Biochemist: The target is an antibiotic biosynthesis monooxygenase from Massilia: MTGTAFIITFTTRPEAASDFRAMLENLKRDLPAVAGCRGVSIFRAKDDPAVFTLVEQWDSEQAHKAHIDRLTGSGGWDAIAACLLEPPSGRYVSQL

The starting antibody Fv, numbered sequentially along each chain, is: VH: EVQLVQSGPELKKPGASVKVSCKASGYRIELYSTNWVRQAPGQGLEWMGWILAFMFTTTYADDFKGRFVFSLDTSVSTAYLQISSLKAEDTAVYYCERSKTSGNWGQGTLVTVSS VL: DIQVTQSPSSLSASVGDRVTITCITSTDIDNELNWYQQKPGKVPKLLISGASTLQPGVPSRFSGSGSGTDFTLTISSLQPEDVATYYCLQFADSPLTFGQGTKVEIK

All structures and binding effects here are computed predictions, not measurements.

In the first round, is light D93K an upgrade over the starting design, our reference?

Structural biologist: No, it's a large predicted downgrade. Light Asp93 only grazes target Arg70, yet the lysine variant has no reliable pose. A positive charge near that arginine may be repelled.

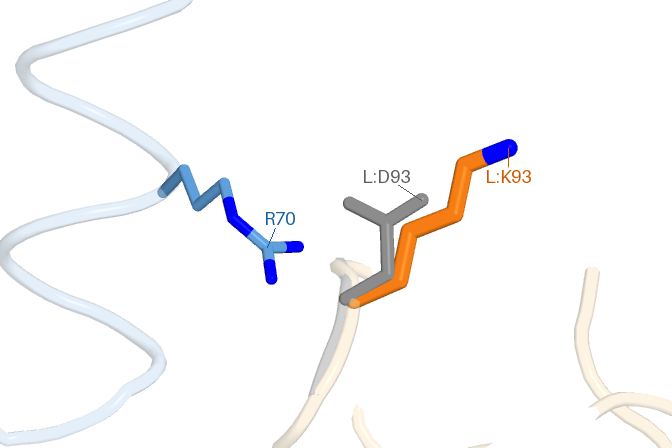
Light D93K near target Arg70, overlaid on the earlier pose, with old side chains gray, new ones orange and target residues blue. Throughout, dashed lines are the polar contacts of just the one model drawn; only those that persist from model to model count as bonds in the text.

Biochemist: If we swap in heavy E30V, heavy T101M and light S94P, does the binder hold on differently?

Structural biologist: Yes, it's predicted to lose hold. Heavy Val30 keeps the contact with target Pro87, and light Pro94 settles against target Asp69. Heavy Met101 touches target Asp78 but lacks threonine's hydrogen bond to it, a possible cost that isn't isolated here.

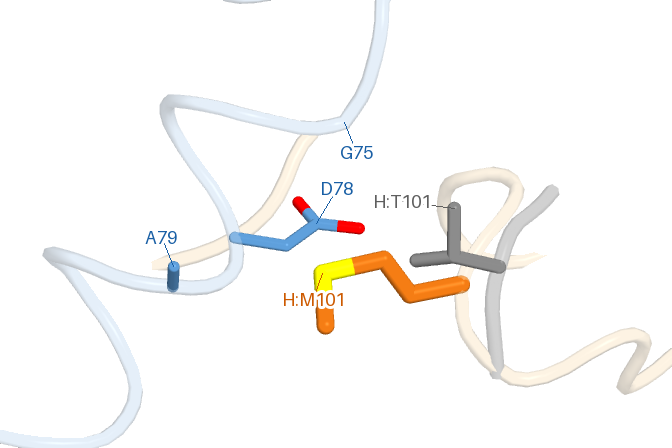
Heavy T101M with target Gly75, Asp78 and Ala79.

Biochemist: True or false: heavy M55I, heavy S99R and light S94E strengthen binding.

Structural biologist: False; predicted binding gets much weaker, and no dependable pose emerges. In the reference, heavy Met55 lies against target Phe6 and Tyr92, and heavy Ser99 hydrogen-bonds to target Asp78. Arginine may be too large there, or light Glu94 may repel target Asp69.

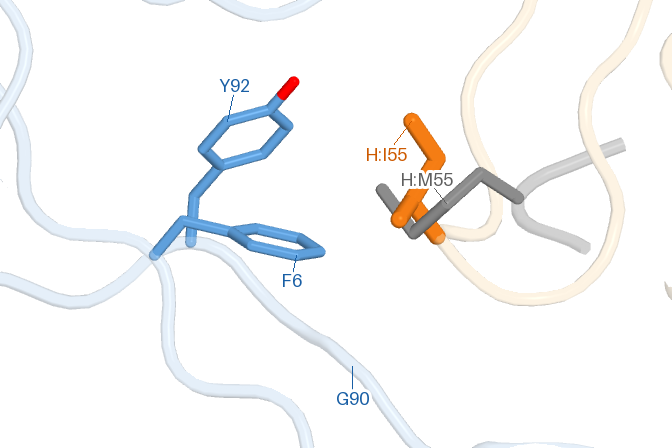
Heavy M55I with target Phe6, Gly90 and Tyr92.

Biochemist: I only have budget for variants that improve binding. Does heavy F54A qualify?

Structural biologist: It qualifies; predicted binding goes up sharply, making this the reference. The phenylalanine in CDR-H2 touched target Phe6, Ile8, Trp77 and Pro88. Alanine keeps the last two, while heavy Met55 now reaches Ile8 and Trp77. Removing the ring probably lets the methionine fit this hydrophobic patch, outweighing heavy Thr101's lost hydrogen bond to target Asp78.

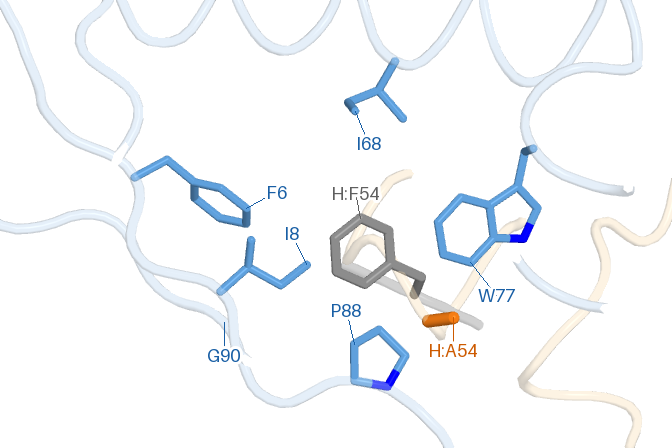
Heavy F54A with target Phe6, Ile8, Trp77 and Pro88.

Biochemist: Is heavy K100V an upgrade over that reference?

Structural biologist: No, it's a sideways move in the predictions, so we leave it. The lysine rested against target Asp78, whereas valine just brushes target Gly73. Heavy Thr101 regains its bond to Asp78, perhaps compensating.

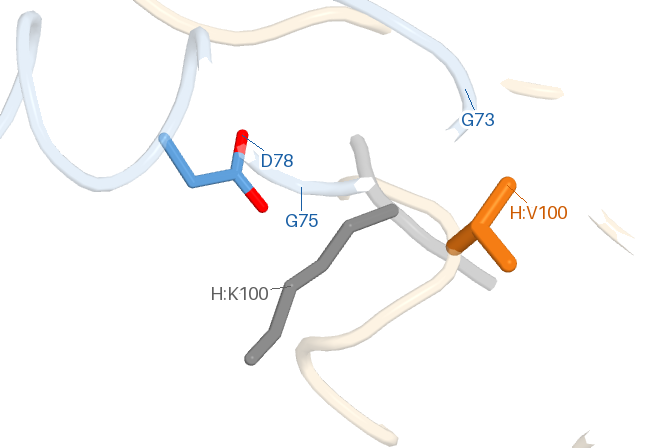
Heavy K100V with target Gly73, Gly75 and Asp78.

Biochemist: Do heavy R28K, L31G and F56P change the binder's hold?

Structural biologist: Yes, it loses much of its modelled hold, and the pose shifts. Heavy Arg28 hydrogen-bonded to target Leu85's backbone, heavy Leu31 engaged target Trp77 and Pro87, and heavy Phe56 covered target Phe6 and Gly90. None of the replacements keeps a stable contact, so the blame can't be divided.

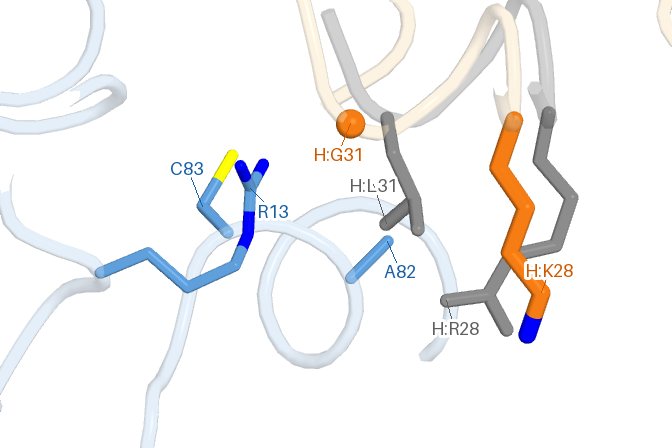
Heavy L31G and R28K with target Arg13, Ala82 and Cys83, the old binder overlaid on the new pose.

Biochemist: True or false: heavy S33E with light S94I strengthens binding.

Structural biologist: False; predicted binding is essentially unchanged, and the reference stays. Both serines were marginal contacts. Heavy Glu33 now presses on target Thr72 and light Ile94 on target Asp69, but the glutamate also sits near target Asp78. Repulsion may cancel the added packing.

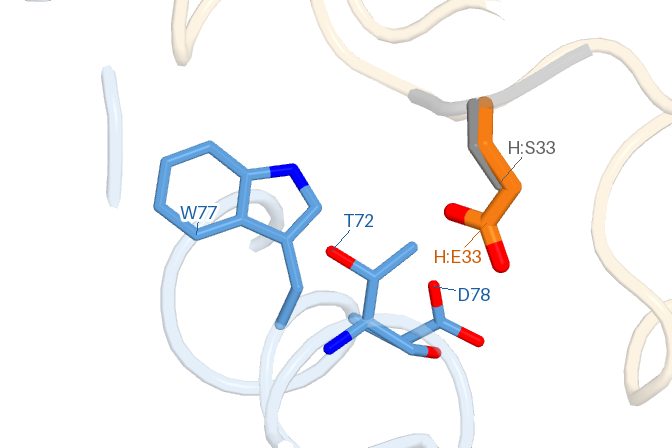
Heavy S33E with target Thr72, Trp77 and Asp78.

Biochemist: Does heavy K100V with light I29V and S94A earn a place in my budget?

Structural biologist: It does; predicted binding goes up, and all three edits enter the reference. Heavy Val100 again trades target Asp78 for a faint touch on Gly73. Since that edit alone was neutral, the light edits or the combination presumably matter. Neither new light residue touches the target steadily, so contacts don't explain the gain.

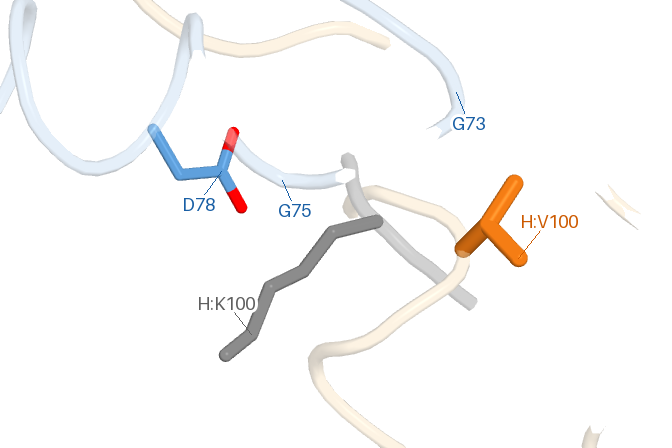
Heavy K100V with target Gly73, Gly75 and Asp78.

Biochemist: Are heavy S99D, heavy T101I and light A94P an upgrade?

Structural biologist: No, they're a large predicted downgrade. Light Pro94 meets target Asp69 and heavy Ile101 meets target Asp78, but heavy Asp99 replaces a hydrogen bond to Asp78 with a like charge. That repulsion plausibly contributes as the pose shifts and CDR-H1 loses several contacts.

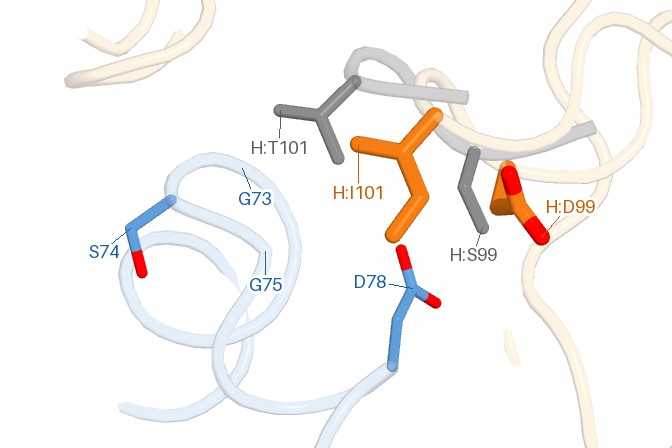
Heavy T101I and S99D with target Gly73, Ser74, Gly75 and Asp78.

Biochemist: If we swap in heavy R28L, W50H and M55K, is the hold any different?

Structural biologist: Yes, it's predicted to be far weaker, with no trustworthy pose. Leucine can't make heavy Arg28's side-chain hydrogen bonds. Histidine offers less surface than heavy Trp50, which spans target Asp69, Thr72 and Gly73, and lysine brings charge to heavy Met55's hydrophobic patch. Any could be responsible.

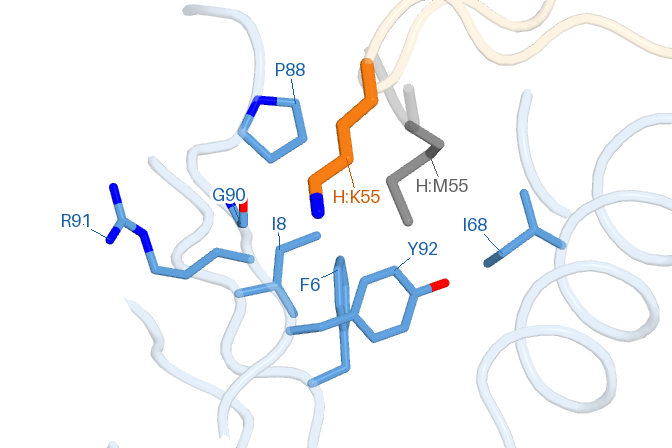
Heavy M55K with target Phe6, Ile8 and Ile68, overlaid on the earlier pose.

Biochemist: True or false: heavy L31W with heavy Y32G strengthens binding.

Structural biologist: False; computed binding gets much weaker. The tryptophan extends leucine's contacts across target Leu84 to Pro87, but glycine gives up tyrosine's packing against target Asp78 and Ala81. The pose moves, and heavy Arg28 loses its bond to target Leu85. Added bulk, the missing ring or both may unseat the loop.

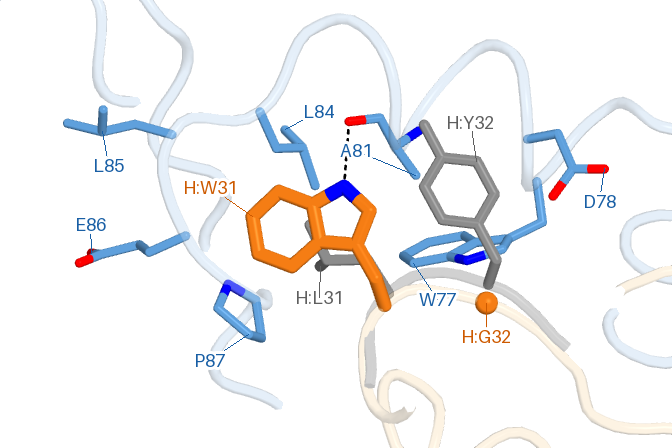
Heavy L31W and Y32G with target Trp77, Asp78, Ala81 and Leu84 through Pro87.

Biochemist: Do light F91P and D93E qualify for my budget?

Structural biologist: They qualify; predicted binding goes up, and both join the reference. Light Phe91 lay against target Ser74; proline sits on target Gly73 instead. Light Glu93 keeps the negative charge without steady contact. Heavy Val100 now packs against Gly73, light Glu32 reaches Ser74, and heavy Thr101 bonds to target Asp78. The smaller ring may allow a closer approach, though neither edit is isolated.

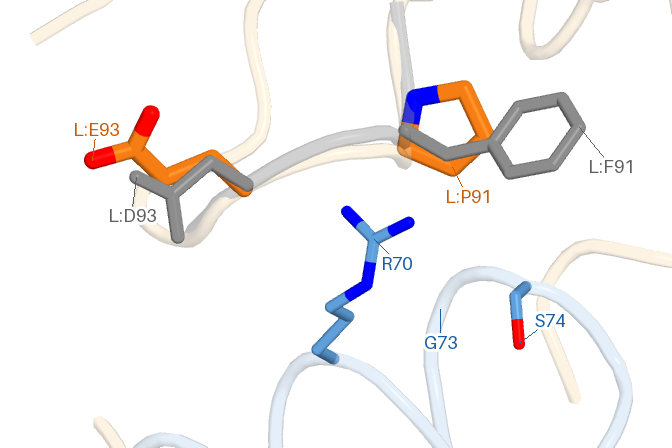
Light F91P and D93E with target Arg70, Gly73 and Ser74.

Biochemist: Are heavy L52P and F56Y an upgrade?

Structural biologist: No, the predictions show a large downgrade. Proline loses leucine's contact with target Trp77. Tyrosine keeps target Phe6 but trades Gly90 for Ile68 and Trp77, while heavy Ala54 leaves Trp77 and heavy Met55 leaves Ile68. The pair seems to rearrange CDR-H2 unfavorably.

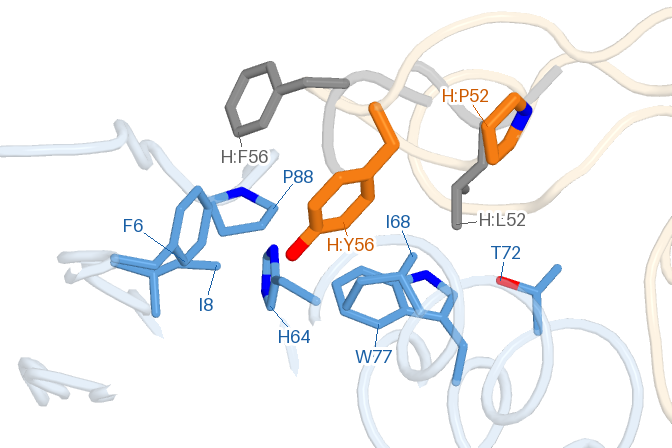
Heavy F56Y and L52P with target Phe6, Ile68 and Trp77.

Biochemist: Does swapping in heavy M55Y alter the hold?

Structural biologist: Yes, it's expected to loosen. Tyrosine keeps methionine's contacts with target Ile8, Ile68 and Trp77 and adds Phe6 and His64. However, heavy Phe56 loses target Phe6 and Gly90, suggesting that the new ring crowds out its neighbor.

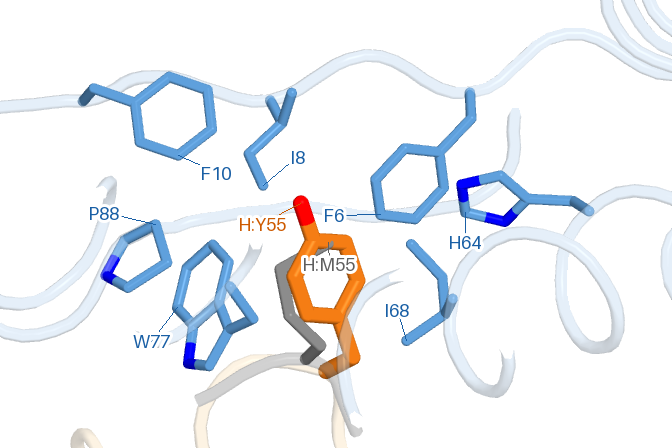
Heavy M55Y with target Phe6, Ile8, His64, Ile68 and Trp77.

Biochemist: True or false: heavy M55W strengthens binding.

Structural biologist: False; predicted binding gets much weaker. Tryptophan reaches everything tyrosine did, plus target Phe10, and heavy Phe56 again loses target Phe6. A slim, flexible chain apparently suits this site better than a rigid ring that touches more.

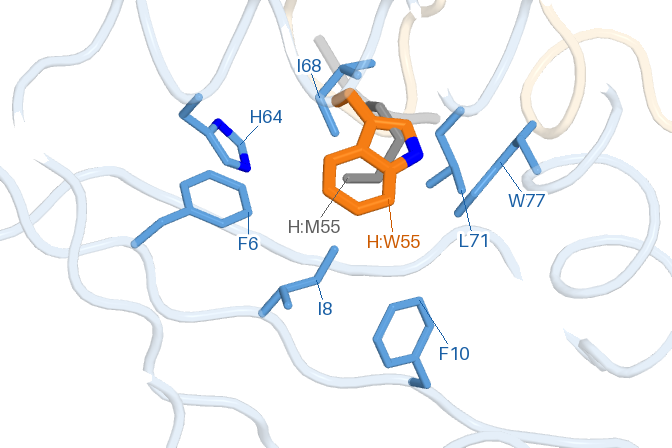
Heavy M55W with target Phe6, Ile8, Phe10, His64, Ile68 and Trp77.

Biochemist: Would heavy R28N with heavy S33Y make my budget?

Structural biologist: It wouldn't; predicted binding drops steeply, leaving no credible pose. Asparagine may be too short for arginine's bond to target Leu85, and tyrosine may not fit where serine skimmed target Thr72.

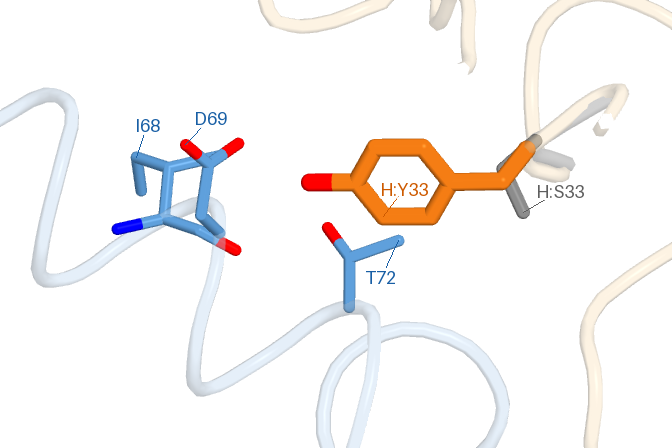
Heavy S33Y with target Ile68, Asp69 and Thr72, overlaid on the earlier pose.

Biochemist: Which design is best overall?

Structural biologist: The one carrying heavy F54A and K100V with light I29V, F91P, D93E and S94A. It has a confidently modelled interface and is predicted to bind far better than the start: VH: EVQLVQSGPELKKPGASVKVSCKASGYRIELYSTNWVRQAPGQGLEWMGWILAAMFTTTYADDFKGRFVFSLDTSVSTAYLQISSLKAEDTAVYYCERSVTSGNWGQGTLVTVSS VL: DIQVTQSPSSLSASVGDRVTITCITSTDVDNELNWYQQKPGKVPKLLISGASTLQPGVPSRFSGSGSGTDFTLTISSLQPEDVATYYCLQPAEAPLTFGQGTKVEIK

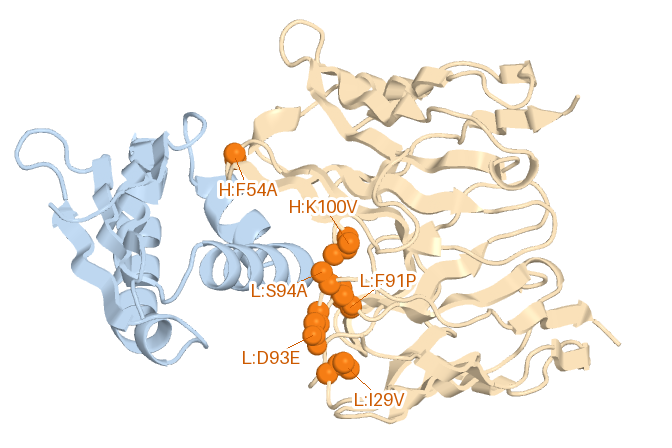
The final complex, target pale blue and binder pale orange, with side chains that differ from the start as orange spheres.

Biochemist: So what does this target want from a binder?

Structural biologist: At the target's hydrophobic patch of Phe6, Ile8, Ile68 and Trp77, the predictions favor fit over bulk. Single edits support a small residue at heavy 54 and methionine over tyrosine or tryptophan at heavy 55, flanked by heavy Leu52 and Phe56.

Evidence from combined edits is less certain. It favors neutral hydroxyls at heavy 99 and 101 for target Asp78, and heavy Trp50 against target Asp69 and Thr72. It also favors keeping heavy Arg28 for target Leu85's backbone, heavy Leu31 for target Pro87 and heavy Tyr32 for target Ala81. Compact heavy Val100 and light Pro91 sit against target Gly73, and light 93 is best kept acidic.

The predictions argue against lysine at light 93 and large rings at heavy 55 and, more tentatively, against negative charge beside target Asp78 and glycine or proline in place of the CDR-H1 and CDR-H2 contact residues.